Nanobody variants against a Rhodanobacteraceae carrier domain-containing protein

The target is a carrier domain-containing protein from Rhodanobacteraceae: MTEPQSIDAIRDQVFAIIAKQAKIDVATIRNDSTLKDLGVASLDAIEVIFDIEEHFDIHFPDQGTNFDTDTVQHLIDAVVAAQAAGGEGGAQ

The starting nanobody, numbered sequentially rather than by an antibody scheme: QLQLVESGGGLVQAGGSMRLSCAASGSYDFTYMGWHRQAPGKQRELVAAIYGEAIGYDDSVKGRFTISRDNTKNTVYLQMNSLKVEDTAVYYCARSTRDLKPRKYWGQGTQVTVSS

Predicted complex (target, then binder):
Amino acid sequence: MTEPQSIDAIRDQVFAIIAKQAKIDVATIRNDSTLKDLGVASLDAIEVIFDIEEHFDIHFPDQGTNFDTDTVQHLIDAVVAAQAAGGEGGAQ
Amino acid sequence: QLQLVESGGGLVQAGGSMRLSCAASGSYDFTYMGWHRQAPGKQRELVAAIYGEAIGYDDSVKGRFTISRDNTKNTVYLQMNSLKVEDTAVYYCARSTRDLKPRKYWGQGTQVTVSS
């Protein structure tokens, strides 16, 4: 069993969160998809961000972060980066 | 001790406009700011939200409602134009900060009533 923190596990969980929020088949999601291409409206994209932060217990950077035009791979990379930073000042 | 105070609601004729305001009582790092509404007997629904530079609207209000913020006043606004009777609801401001547990906070709501 892989740990939840592996990149493959993170990707699978991000895919599941997107699929659930957007009500689409997870099989349609690719790393190079954008949320816009998947038909995820900007409002739903914002909710995806909240679900991800809660699921992984992380904090995304506030400055310069814009997930509505980026690929799912960029979102996965942001999760990995946020976990590497730890969430030390923002830990629960 | 975070308090969100909505204002600007009231009675308006269909086709009219109204602006709601939501001020926060403290200096927190808010990452999310949104407006929800709940009509009598219905589930609460998200109508508009800001996360960083991202802005989103529900399809039922797109083109009619505009969410905005004024960081100098720590206030978020909802400009509602071309109001319809079905927009009648209690509107709630929600804001989220990672400075607190839990992260998401709600105002008390402001009534918007659209008459035909």

All structures and binding outcomes here are computed predictions, not laboratory measurements.

Glu53Arg in the binder's CDR2, compared with the starting design, is predicted to preserve affinity for the target. The glutamate has no stable contact with the target, and the arginine mutant cannot be placed reliably, so contacts do not explain why the charge reversal is tolerated. The starting design remains the baseline, the best design so far and the one from which each mutant is made.

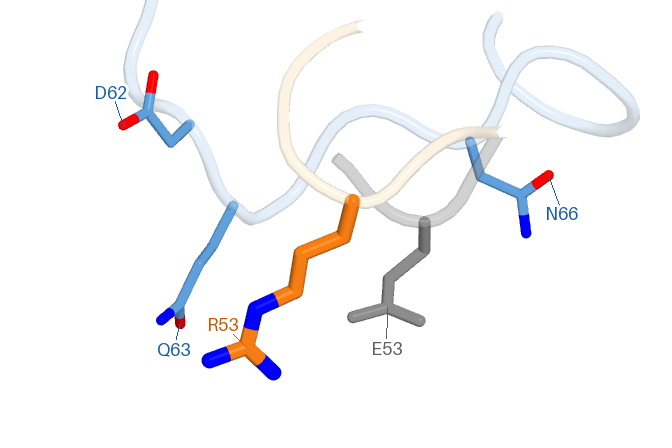
Binder Glu53Arg with target Asp62, Gln63 and Asn66, showing the old side chain in gray, the new one in orange and target residues in blue. Here and below, any dashes link polar atoms that lie close in one sampled model; the discussion ignores those that don't recur across predictions.

Applied to this binder, Tyr32Pro in CDR1 is predicted to be neutral for binding. The tyrosine lies against target Ile46 and Phe50, while proline keeps only Phe50. The pose shifts, so that binder Asp29 is no longer near the like-charged target Asp62 and binder Arg98 no longer rests on target His59. Less repulsion may offset the lost packing. The mutation is not kept.

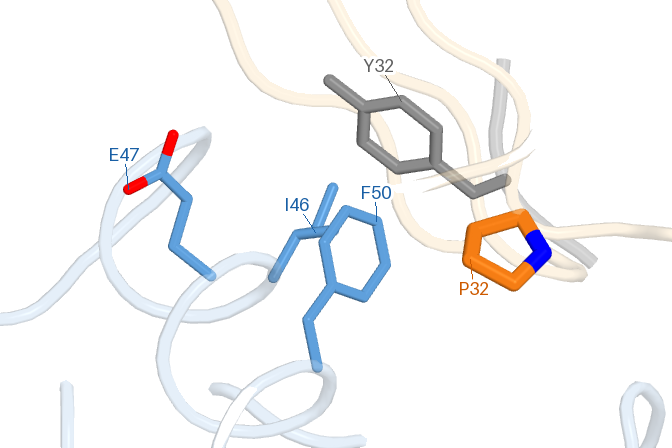
Binder Tyr32Pro with target Ile46, Glu47 and Phe50.

With Ala54Met in CDR2, predicted binding goes up. Alanine only grazes target Ile46, whereas methionine settles against target Ile46, Ile49, Asn66 and Asp68. Its long, flexible side chain probably covers nonpolar surface on the target helix that a methyl group cannot reach. This mutant becomes the baseline.

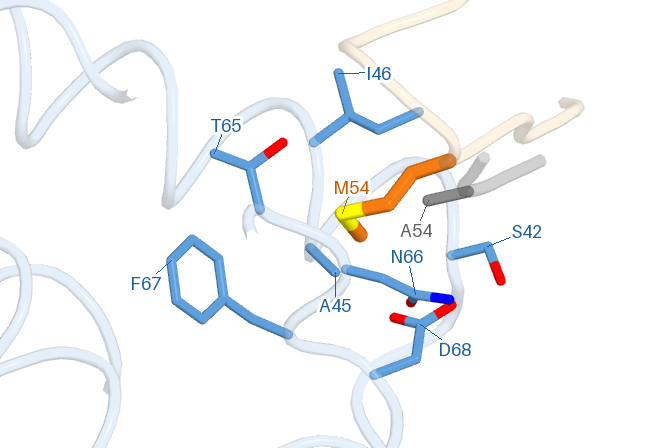
Binder Ala54Met with nearby target residues, including Ile46, Asn66 and Asp68.

Gly56Tyr in CDR2, compared with the new baseline, is predicted to reduce affinity sharply. The glycine sits just within reach of target Ser42, Leu43 and Ile46, and the tyrosine mutant has no dependable bound arrangement. A likely reason is that the binder's backbone runs too close to the helix here to leave room for a ring. Gly56 stays.

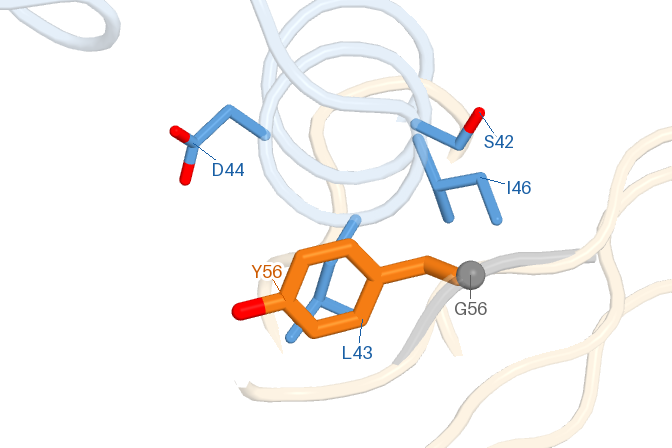
Binder Gly56Tyr, laid onto the baseline's pose, with target Ser42, Leu43, Asp44 and Ile46.

Tyr57Asn in CDR2 is predicted to be neutral for binding the target. Both side chains make only slight contact with target Leu43, which suggests that the aromatic ring contributes little to the interface. The baseline is unchanged.

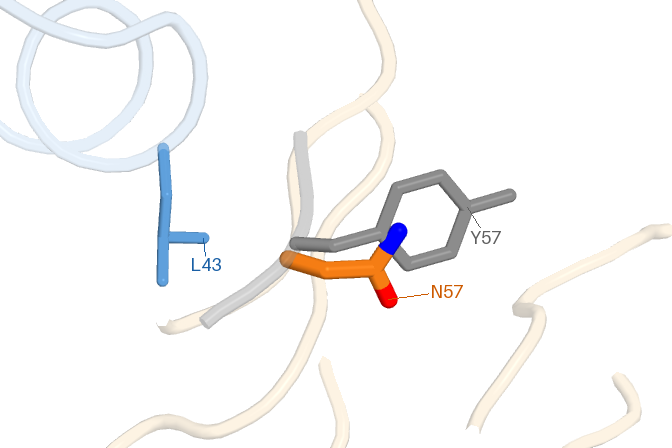
Binder Tyr57Asn with target Leu43.

With Asp29Asn in CDR1, predicted binding stays put. The aspartate lies near target Asp62, another negative charge, and the neutral asparagine brushes the same residue. Binder Tyr51 also picks up a contact with target Phe60. Any repulsion relieved seems to be small, as is common where water screens the charges. The baseline keeps Asp29.

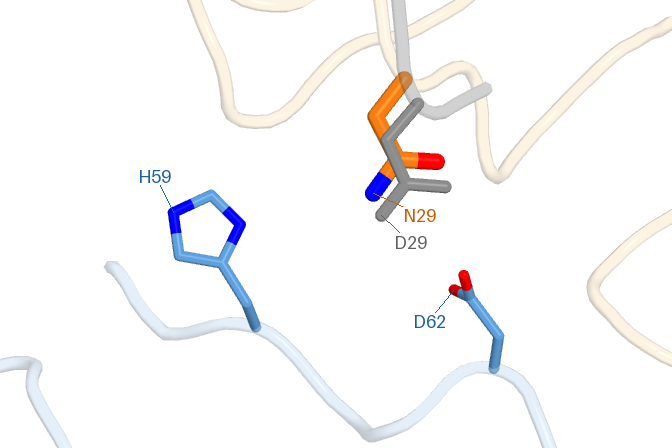
Binder Asp29Asn with target His59 and Asp62.

Tyr32Trp, compared with the baseline, is predicted to enhance affinity for the target. Tyrosine rests against target Ile46 and Phe50. Tryptophan keeps the Phe50 contact and trades the one with Ile46 for a hydrogen bond to target Glu47. The indole plausibly suits this spot because it offers both a broad face to the phenyl ring and an NH donor to the carboxylate. Trp32 joins Met54 in the baseline.

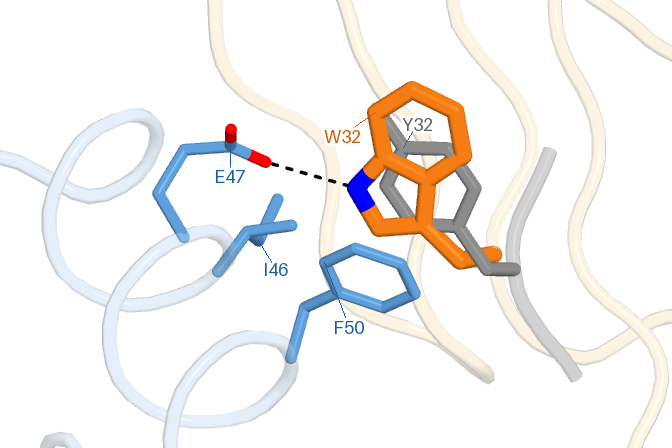
Binder Tyr32Trp with target Ile46, Glu47 and Phe50.

Applied to this binder, Tyr57Ser is predicted to be neutral for binding. Serine skims target Leu43 just as tyrosine does, and binder Met54 loses its contact with target Asp68 at no evident cost. Together with the asparagine mutant, this suggests that position 57 does not need a large side chain. The mutation is not carried forward.

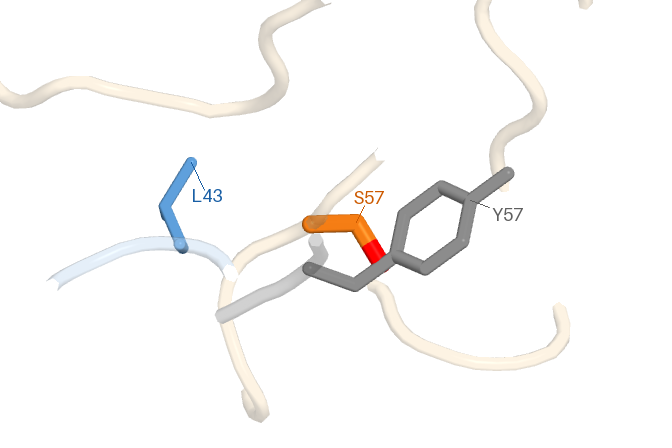
Binder Tyr57Ser with target Leu43.

With Gly56Pro, predicted binding goes down. Proline presses against target Ser42, Leu43 and Ile46, which glycine only grazes, and the interface rearranges. Binder Trp32 gains contact with target Ile46, binder Tyr51 meets target Phe67, and binder Lys104 forms a salt bridge with target Glu47. However, the hydrogen bonds from Trp32 to target Glu47 and from Tyr51 to target Glu53 disappear, and binder Ala49 leaves target Ile46. Even this compact ring may push the binder out of its preferred fit. The baseline keeps glycine.

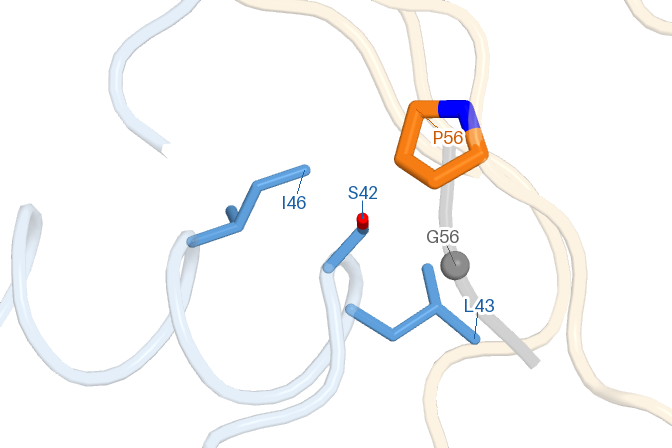
Binder Gly56Pro with target Ser42, Leu43 and Ile46.

Asp58Val in CDR2, compared with the baseline, is predicted to preserve affinity. Aspartate and valine both sit at the limit of contact with target Leu43. Valine is chemically a better partner for leucine, but it apparently does not come close enough to benefit. The baseline stands.

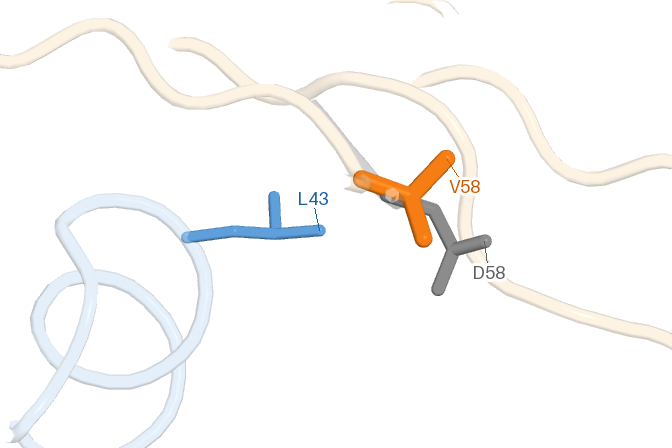
Binder Asp58Val with target Leu43.

Tyr51Ser in CDR2 is predicted to be detrimental to binding the target. The tyrosine lies across target Ile46, Ile49 and Glu53 and hydrogen bonds to that glutamate. Serine retains only the Ile46 contact, and the bond from binder Trp32 to target Glu47 is lost too. Although serine also has a hydroxyl, the ring seems necessary to carry that group out to the glutamate while covering the isoleucines. Tyr51 stays.

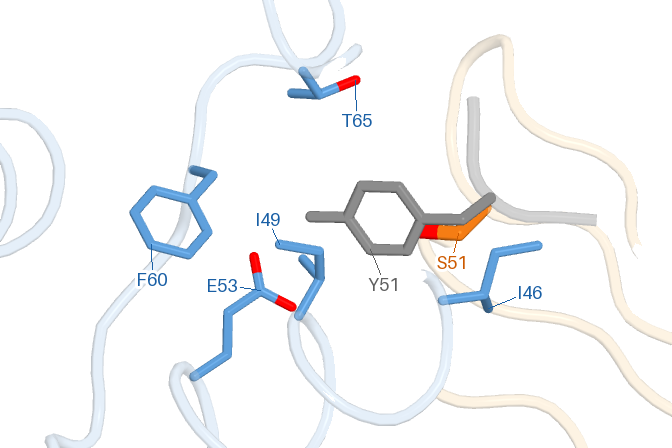
Binder Tyr51Ser with nearby target residues, including Ile46, Ile49 and Glu53.

With Gly56Met, predicted binding falls steeply. The baseline has glycine in light contact with target Ser42, Leu43 and Ile46, but the mutant cannot be positioned on the target with any certainty. Aromatic, cyclic and flexible replacements all fare worse, which points to a shortage of space or a backbone shape that favors glycine. The mutation is dropped.

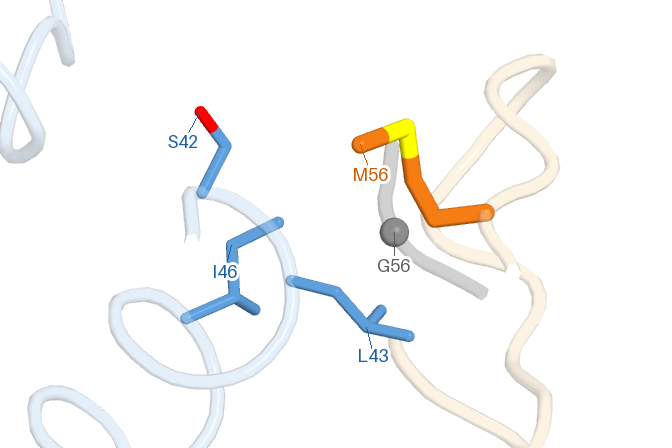
Binder Gly56Met with target Ser42, Leu43 and Ile46.

Met54Tyr, compared with the baseline, is predicted to reduce affinity for the target. In this baseline, methionine contacts target Ile46, Asn66 and Asp68. Tyrosine keeps Asn66, adds target Phe67 and hydrogen bonds to the backbone of target Thr65, but gives up Ile46 and Asp68. Since alanine also makes little contact with Ile46, covering that residue may matter more than the new hydrogen bond. Met54 stays.

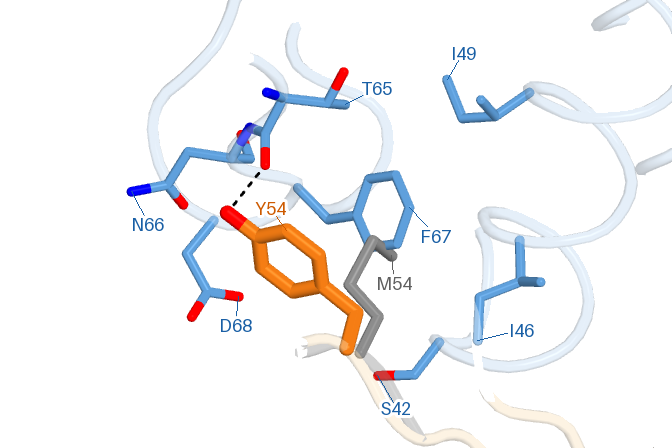
Binder Met54Tyr with nearby target residues, including Ile46, Thr65, Asn66, Phe67 and Asp68.

Applied to this binder, Lys101His in CDR3 is predicted to be strongly beneficial for binding. Lysine forms a salt bridge with target Asp57, whereas histidine only brushes target Asp57 and His59, so its own contacts do not explain the gain. The rest of the loop changes more. Binder Arg98 settles against target Asp62, the backbone of binder Leu100 hydrogen bonds to target His59, and binder Pro102 meets target Glu53. Meanwhile, binder Arg103 gives up its salt bridge with target Asp57 and its bond to the backbone of target Ile58. The benefit probably comes from CDR3 seating differently as a whole. His101 enters the baseline.

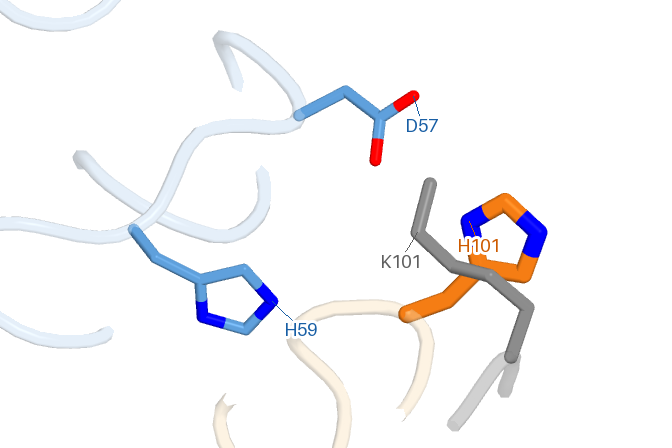
Binder Lys101His with target Asp57 and His59.

With Thr97Ser in CDR3, predicted binding goes down. Both residues make only marginal contact with target His59, so the contacts leave the loss unexplained. Threonine's branched side chain may help hold the loop in shape. The baseline keeps Thr97.

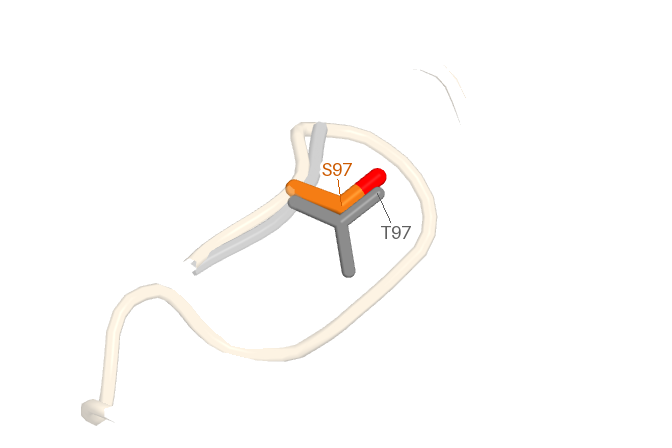
Binder Thr97Ser, with no target residue close enough to be drawn.

Met33Ser in CDR1, compared with the baseline, is predicted to reduce affinity greatly. Neither residue has a lasting contact with the target, yet the CDR3 changes that accompanied Lys101His are reversed. Binder Arg98, Leu100 and Pro102 lose the contacts they had gained, and binder Arg103 returns to target Asp57 and Ile58. Methionine at this position usually points into a nanobody's core, so it may support CDR3 from beneath. Met33 stays.

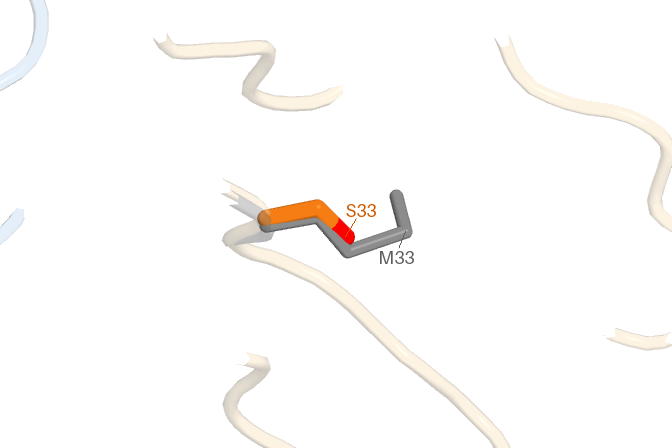
Binder Met33Ser, with no target residue near enough to show.

Arg98His in CDR3 is predicted to be detrimental to binding the target. Arginine lies against target His59 and Asp62, forms a salt bridge with Asp62, and hydrogen bonds to the backbone of target Phe60 and Pro61. Histidine keeps the His59 contact and the Phe60 bond, and adds a bond from its own backbone to His59, but loses Pro61 and Asp62. Being shorter and mostly uncharged, it probably cannot replace arginine's reach and charge. The mutation is not kept.

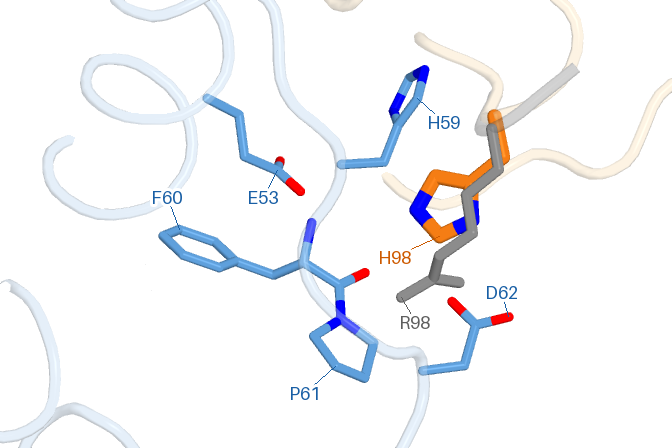
Binder Arg98His with target Glu53, His59, Phe60, Pro61 and Asp62.

The best design of the series carries Tyr32Trp, Ala54Met and Lys101His. It is predicted to bind far better than the starting design, although its interface is modelled with only moderate confidence.

Its sequence is: QLQLVESGGGLVQAGGSMRLSCAASGSYDFTWMGWHRQAPGKQRELVAAIYGEMIGYDDSVKGRFTISRDNTKNTVYLQMNSLKVEDTAVYYCARSTRDLHPRKYWGQGTQVTVSS

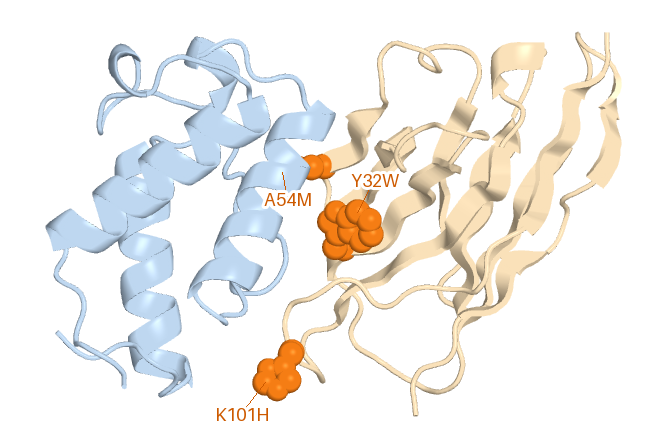
The whole final complex, with the target in pale blue, the binder in pale orange, and binder Trp32, Met54 and His101 as orange spheres.

The predictions favor a binder that covers the target's nonpolar helical surface at Leu43, Ile46, Ile49 and Phe50 while bonding to the glutamates beside it. This calls for aromatic side chains that can donate a hydrogen bond: tryptophan at binder position 32 for target Glu47 and Phe50, and tyrosine at 51 for target Glu53 and the isoleucines. Binder position 54 does best with a flexible, nonpolar methionine that reaches target Ile46. Binder Leu46, Ala49 and Ser96 complete the packing, and binder Lys104 pairs with target Glu47. Along the target loop from Asp57 to Asp62, the predictions favor a long, positive arginine at binder position 98 and histidine over lysine at 101, with the Leu100 backbone and Pro102 lying close against the target.

The changes to avoid in the binder are added bulk at Gly56, a short side chain at 51 or 98, tyrosine at 54, and trimming Met33 or Thr97 to serine, even though those residues have little or no direct contact with the target. The substitutions tried at binder positions 29, 53, 57 and 58 make little predicted difference.